Substitutions in a minibinder against the cyclin-dependent kinases regulatory subunit

The target was the cyclin-dependent kinases regulatory subunit from Dikarya.

Target sequence: MSRSDPPRLLTASERARLEEFIDQIHYSPRYADDEFEYRHVMLPKAMLKVIPRDYFNPETGTLRILKEEEWRGLGITQSLGWEMYEVHVPEPHILLFKREKDYQLKYAQRR

Starting binder sequence: MELSEEEEKYLEKQLRKIYRRQVRLLRKLGFDVNSPRVREEMRKVLKVVENFFREYGIEEFKSSGVVRIMVYHPAKRMVRKLRQ

Computed backbone of the complex, before any changes:
Amino acid sequence: MSRSDPPRLLTASERARLEEFIDQIHYSPRYADDEFEYRHVMLPKAMLKVIPRDYFNPETGTLRILKEEEWRGLGITQSLGWEMYEVHVPEPHILLFKREKDYQLKYAQRR
Amino acid sequence: MELSEEEEKYLEKQLRKIYRRQVRLLRKLGFDVNSPRVREEMRKVLKVVENFFREYGIEEFKSSGVVRIMVYHPAKRMVRKLRQ
């Protein structure tokens, strides 16, 4: 999947099947190294069974790196600046996000 | 945040466990854990874990699973860098 491809948006029926899982999504606190802030988001394992197949990497069987519109469409809710960068392969329901350090301070004037 | 004496001892114990796991993994992958480059990468992981513990406290540290994630991914990144 190229970064330049448009996001694959969910249909209304696809979104409806996901609604029962949204309250079960778990968000870690932020943690940081000298380059980025990080967060991991843990999806209910059953949720993976209802996510459309084209959200998956066919070679690995895990979710592909989703664009912002795509992971927000799944029901993942977090502030601006987060980018999905990896799936935690040993536990592939765990999605990894990173963000520029001090994002809120640098961009506090934005809406 | 200021930690109690018991919390400091718990944190110290956890950091030693993480350090030992890093050494075991890196030796298995063929790295010299005494080299300054490898030691600096290990130190960065320990610092992230320590900062998390001091910021969020022992209850959040135990419940978050962050240690598992923070050890796994920096080791992967280090291996990629060192093999280039």

All structures, and all verdicts on whether binding rose, fell or held steady, were computed rather than measured.

1. The first mutant combined Phe52Trp, in the binder's second helix, with Glu60Ala, in its third. Both original residues lay against target Pro29, and Phe52 also met target Tyr31. The mutant underperformed the starting design by a wide margin in silico and was set aside. It could not be placed reliably on the target, so any crowding by the larger tryptophan ring remained a conjecture.

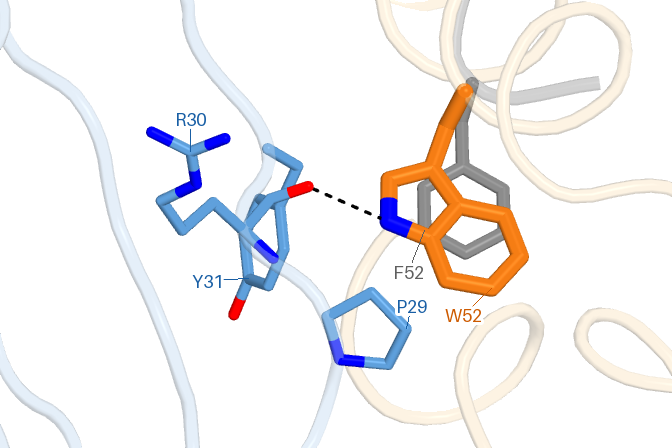
Phe52Trp beside target Pro29, Arg30 and Tyr31, with the old side chain in gray, the new one in orange and target residues in blue. In every panel, a dashed line is a polar contact in that particular model; some don't hold up in repeat predictions, and the text doesn't count them.

2. Phe52His, Tyr56Thr, Glu60Ala and Tyr72Met came next. The first three positions surrounded target Pro29, with binder Tyr56 also hydrogen-bonded to the backbone of target Arg30, while Tyr72, in the binder's fourth helix, rested on target His88 and Pro90. The set was predicted to diminish binding, and the starting design stood. Histidine and methionine kept their predecessors' partners, but threonine and alanine made no lasting contact, and binder Lys44 lost its salt bridge to target Asp34. Thinner packing around the target's Pro29 may have contributed.

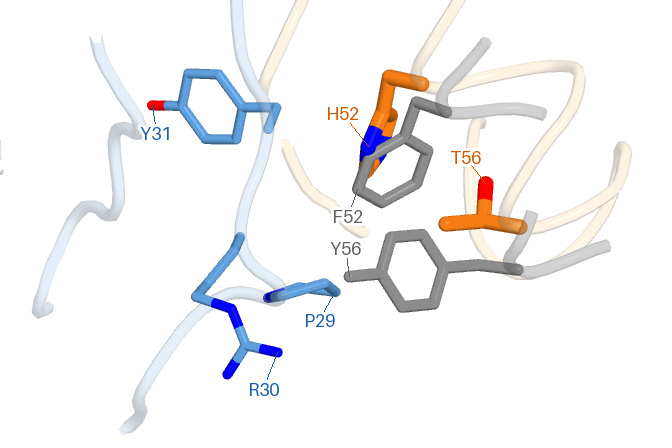
Phe52His and Tyr56Thr with target Pro29, Arg30 and Tyr31.

3. Tyr56Asn and Glu60Ala, both facing target Pro29, were joined by Gly65Pro and His73Tyr. Gly65, in a binder loop, only grazed target His40; His73, in the fourth helix, lay against target Glu86, His88 and Leu96 and hydrogen-bonded to His88. This mutant underperformed the starting design in silico. The new proline settled on target His40, Met42 and Ile94, while the tyrosine left target His88 and bonded to the backbone of Val87. Losing the histidine pairing may have outweighed the added packing, though the effects could not be separated.

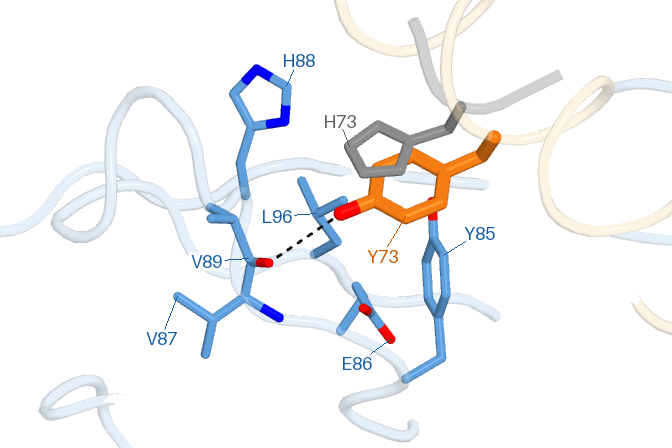
His73Tyr among target Glu86, Val87, His88 and Leu96.

4. Ile69Val and Tyr72Phe trimmed a carbon and a hydroxyl from the binder's fourth helix. The isoleucine had contacted target His40, His88 and Ile94, and the tyrosine target His88 and Pro90. The pair was predicted to boost binding, and the mutant became the best design so far. Valine sat against target His40 and Leu96, phenylalanine kept the tyrosine's partners, and binder Arg77 gained a salt bridge to target Glu35. The smaller side chains perhaps let the helix seat more comfortably, but neither could be credited alone.

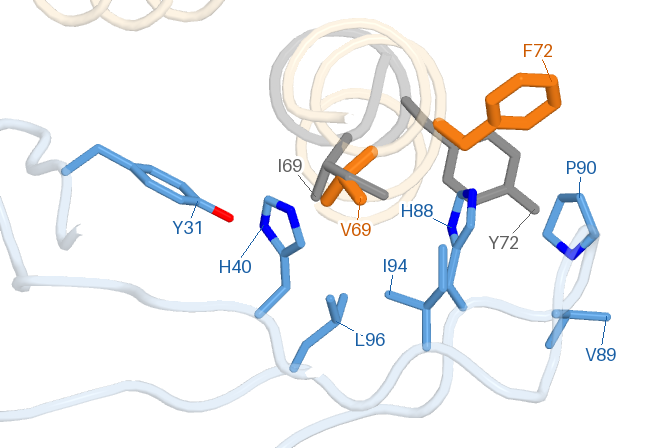
Ile69Val and Tyr72Phe with target His40, His88, Pro90, Ile94 and Leu96.

5. Lys9Arg, Lys13Arg, Tyr56Asn and Pro74Gln were added to that design. Of the replaced residues only Tyr56 had steadily engaged the target, at Pro29 and Arg30. In silico the mutant greatly outperformed its parent, and all four substitutions passed into the best design so far. Binder Asn56 still touched target Pro29, Gln74 hydrogen-bonded to target Asp33, and binder Arg77 settled against the same aspartate. The new arginines in the first helix found no steady partner. Removing a proline, which interrupts helical hydrogen bonding, plausibly helped the fourth helix meet the target's acidic loop, although that substitution was not tested alone.

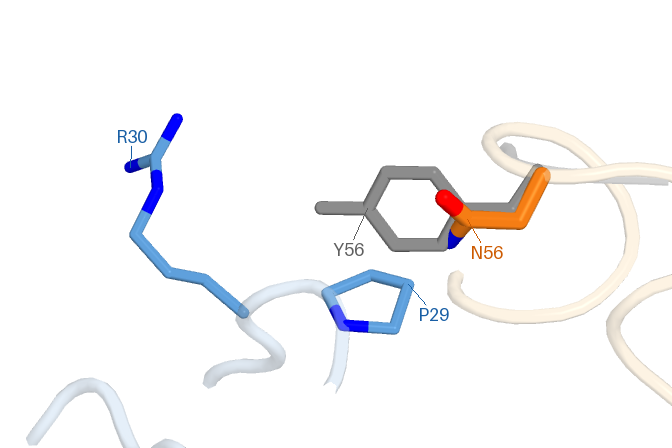
Tyr56Asn beside target Pro29 and Arg30.

6. Phe52Trp, at target Pro29, was combined with Gln74Thr, Arg77Glu and Lys81Arg, which faced the target's acidic loop. There the glutamine had bonded to Asp33, the arginine had formed salt bridges with Asp33, Asp34 and Glu35, and the lysine had paired with Glu35. Binding was predicted to diminish sharply, and the mutant was dropped. Tryptophan lay on target Tyr31 instead of Pro29, and the other new residues kept none of those polar bonds. Repulsion between the new glutamate and the acidic loop was a likely contributor.

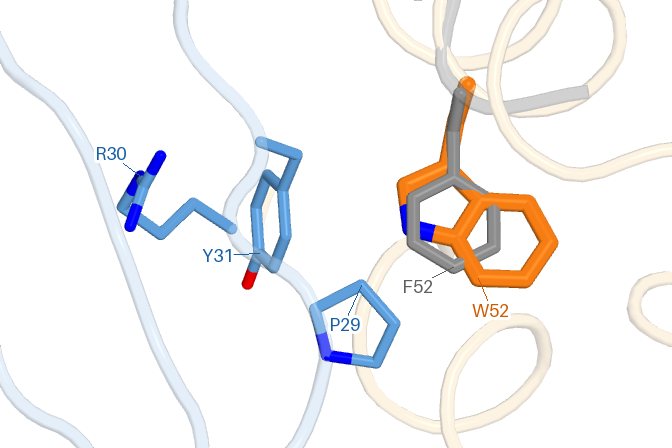
Phe52Trp near target Pro29, Arg30 and Tyr31.

7. Arg68Lys and Gln74Met replaced, respectively, the salt-bridge partner of target Glu91 and a hydrogen-bond partner of target Asp33. Predicted binding was essentially unchanged, so the best design so far was retained. Both bonds disappeared, but methionine lay against target Tyr31 and Tyr38, and binder His73 traded target Glu86 and His88 for those tyrosines and Tyr85. Either the new contacts compensated or the lost bonds had been worth little.

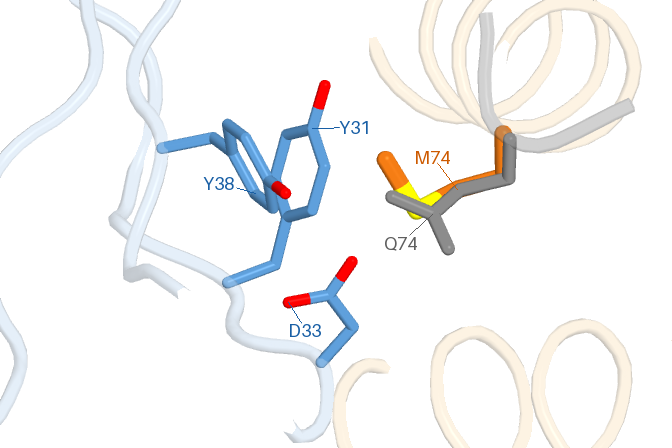
Gln74Met with target Tyr31, Asp33 and Tyr38.

8. Arg68Lys returned with Val69Ala, Phe72Leu and His73Tyr. The arginine had paired with target Glu91, and the other three had clustered around target His88, with valine also reaching the target's His40 and Ile94, and phenylalanine its Pro90. The mutant heavily underperformed the best design so far in silico. Alanine retained only target His88, which leucine scarcely reached, whereas tyrosine kept the old histidine's contacts, including the hydrogen bond. This pattern suggested that lost nonpolar packing at binder positions 69 and 72 was costly.

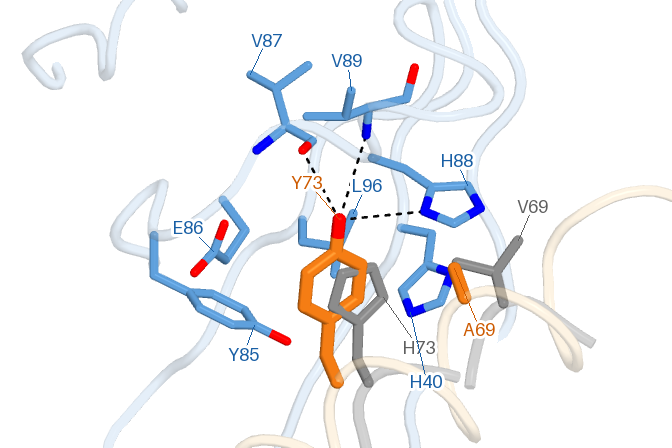
His73Tyr and Val69Ala with target His40, Glu86, Val87, His88 and Leu96.

9. Met1Ser altered the binder's amino terminus, which had no stable contact with the target, and Glu60Ala shortened a side chain resting on target Pro29. The mutant ran level with the best design so far in silico and was not adopted. Neither new residue engaged the target. The glutamate's contact thus appeared dispensable, hinting that the earlier losses involving Glu60Ala arose from the accompanying substitutions.

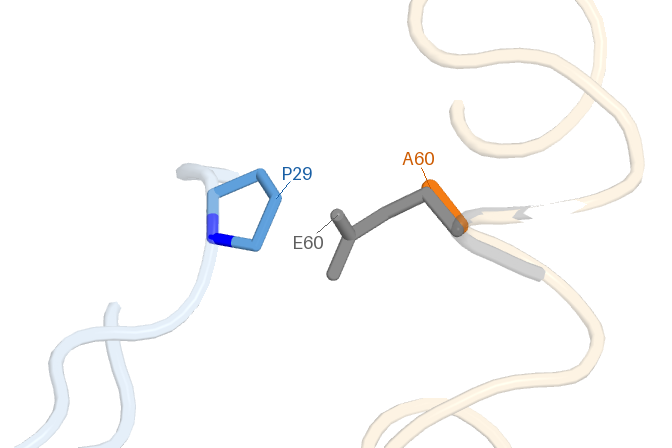
Glu60Ala beside target Pro29.

10. Asn56Leu and Lys81His changed a neighbor of target Pro29 and a salt-bridge partner of target Glu35. They were predicted to leave binding much as it was, and neither was carried forward. Leucine stayed on the proline, histidine hydrogen-bonded to the glutamate, and binder Phe52 regained target Tyr31. Both positions seemed to tolerate different chemistry when the partner stayed within reach.

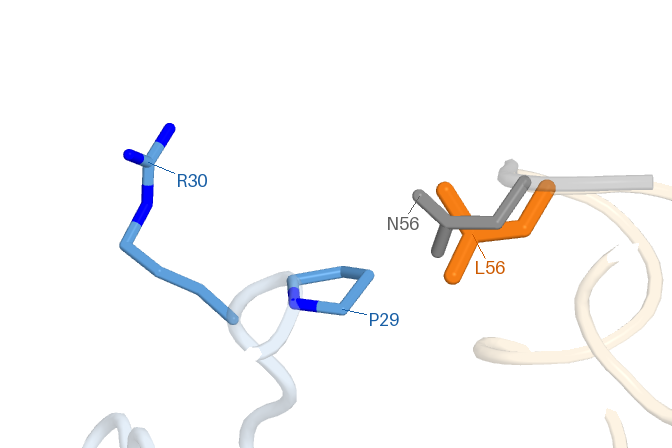
Asn56Leu with target Pro29 and Arg30.

11. Phe52Leu, Val66Ala, Arg68Ala and His73Ala all reduced side-chain size. The first three residues had met target Pro29, Ser28 and Glu91, respectively, and the histidine target Glu86, His88 and Leu96. Together the substitutions were predicted to diminish binding greatly and were discarded. The replacements made glancing contacts at most, and binder Gln74 lost its bond to target Asp33. Stripping contacts from two helices at once probably accounted for the decline.

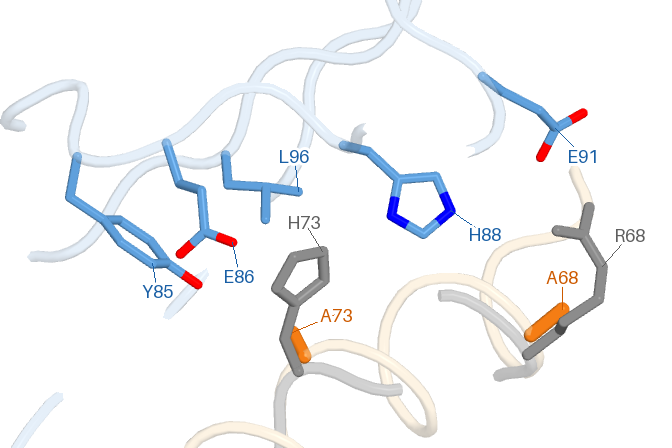
His73Ala and Arg68Ala with target Tyr85, Glu86, His88, Glu91 and Leu96.

12. Phe52Val and Phe72Leu exchanged aromatic rings for branched aliphatic groups. The first ring had covered target Pro29, and the second target His88 and Pro90. Against the best design so far, the mutant underperformed severely in silico. Valine met target Tyr31 instead and leucine kept only target His88, so each position lost its proline, although binder Phe61 picked up target Pro29. Aromatic faces associate favorably with proline rings, and at least one of these pairings probably mattered.

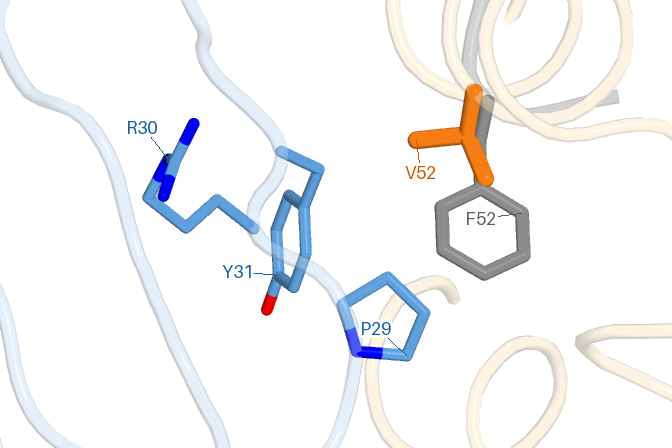
Phe52Val beside target Pro29, Arg30 and Tyr31.

13. Arg68Met, His73Gln, Lys76Tyr and Lys81Tyr ran along the binder's fourth helix. The arginine and lysines had formed salt bridges with target Glu91, Glu86 and Glu35, in that order, and the histidine had bonded to target His88. A large drop in predicted binding followed, leaving the best design so far in place. Glutamine bonded to target Tyr85 instead, while the other replacements made little or no contact. Weaker charge complementarity and loss of the histidine's packing were both plausible causes.

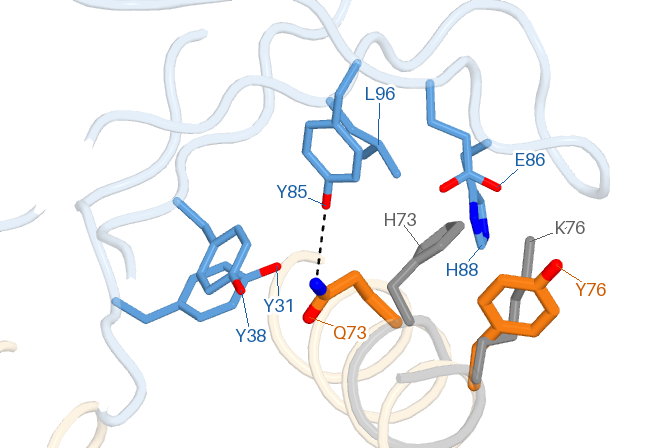
His73Gln and Lys76Tyr with target Tyr85, Glu86, His88 and Leu96.

14. Lys44Phe, Met70Asp, Lys76Asp and Arg77Lys were made together. The lysines had paired with target Asp34 and Glu86, the methionine had lain on target Tyr31, and the arginine had spanned the target's acidic loop. The mutant underperformed drastically in silico and was not kept. No dependable arrangement of the complex emerged, so contacts could not explain the result. On chemical grounds, placing aspartates against an aromatic ring and a glutamate was probably unfavorable.

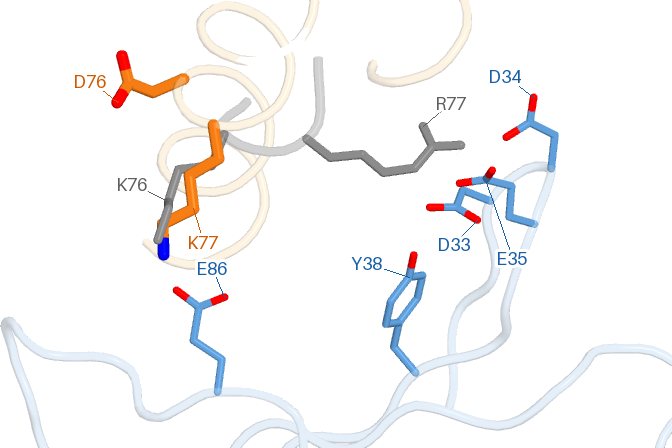
Arg77Lys and Lys76Asp, overlaid on the earlier design's pose, with target Asp33, Asp34, Glu35 and Glu86.

15. Phe52Asn and Glu60Asp, at target Pro29, accompanied Met70Phe, at target Tyr31, and His73Leu, at target Glu86, His88 and Leu96. The combination was predicted to diminish binding steeply and was set aside. The binder shifted on the target: asparagine bonded to the backbone of target Ala32, phenylalanine lay on target Tyr31 and Ala32, and leucine moved to target Tyr38. These contacts apparently did not make up for the weakened hold around the target's Pro29 and His88.

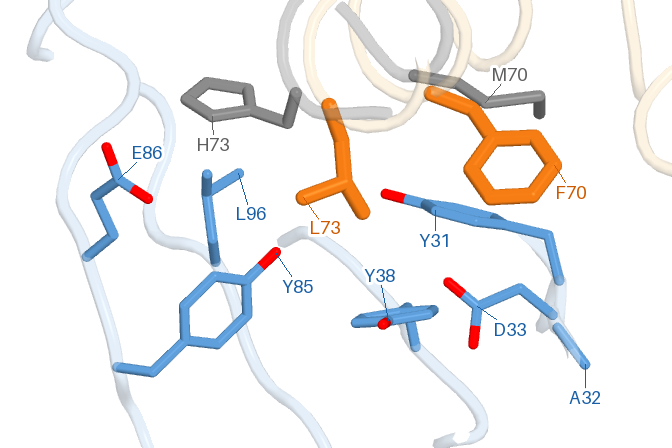
His73Leu and Met70Phe with target Tyr31, Ala32, Tyr38, Glu86 and Leu96.

16. This mutant carried Val48Asn, Asn56Val, Val69Asn and Gln74Asn. Binder Val48 had rested on target Tyr31 and Asp33, and Val69 on target His40, His88 and Ile94; the asparagine had touched target Pro29, and the glutamine target Asp33. It underperformed the best design so far by a large margin in silico. Its placement was too uncertain to reveal contacts, but polar amides may have been costly to bury where the valines had been.

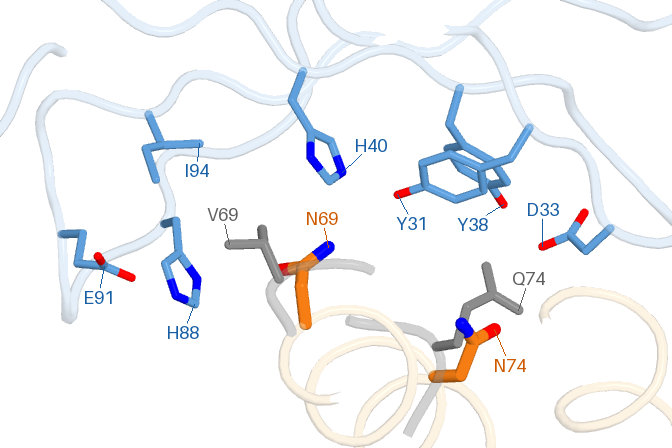
Val69Asn and Gln74Asn, overlaid on the earlier design's pose, with target Asp33, His40, His88 and Ile94.

The best design overall was mutant 5, which carried Lys9Arg, Lys13Arg, Tyr56Asn, Ile69Val, Tyr72Phe and Pro74Gln. It far outperformed the starting design in silico, and its interface was predicted with confidence.

Final binder sequence: MELSEEEERYLERQLRKIYRRQVRLLRKLGFDVNSPRVREEMRKVLKVVENFFRENGIEEFKSSGVVRVMVFHQAKRMVRKLRQ

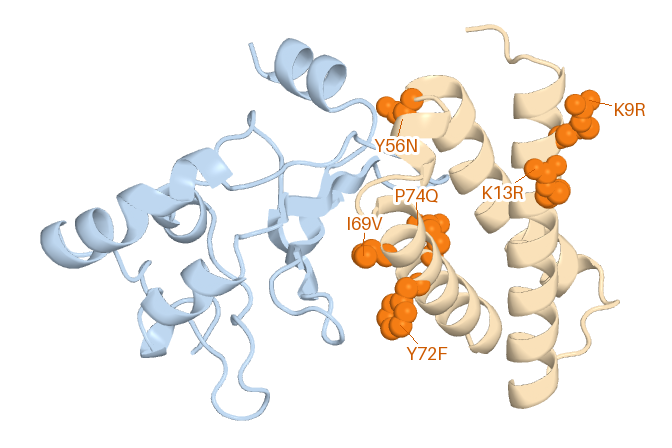
The final complex, with the target in pale blue, the binder in pale orange and side chains that differ from the start as orange spheres.

The predictions favored a binder with a closely fitted, largely nonpolar center, though most positions were judged only in combination. In that center, phenylalanines at binder positions 52 and 72 covered target Pro29 and Pro90, and binder Val48 and Met70 lay on target Tyr31. A valine at position 69 fitted among target His40, His88 and Ile94, and a histidine at 73 met target Glu86, His88 and Leu96. Every mutant that replaced binder Phe52 or His73 lost ground.

Around the center, the predictions favored positive charge facing the target's acids: binder Lys44, Arg77 and Lys81 toward the target loop from Asp33 to Glu35, and binder Lys76 toward target Glu86. Glutamine or methionine suited position 74 in place of proline, while positions 56, 60, 68 and 81 allowed some variation. The changes to avoid, by the same predictions, were resizing the ring at 52, shrinking several central side chains or making them polar, removing several salt bridges together, and setting acidic residues opposite the target's own.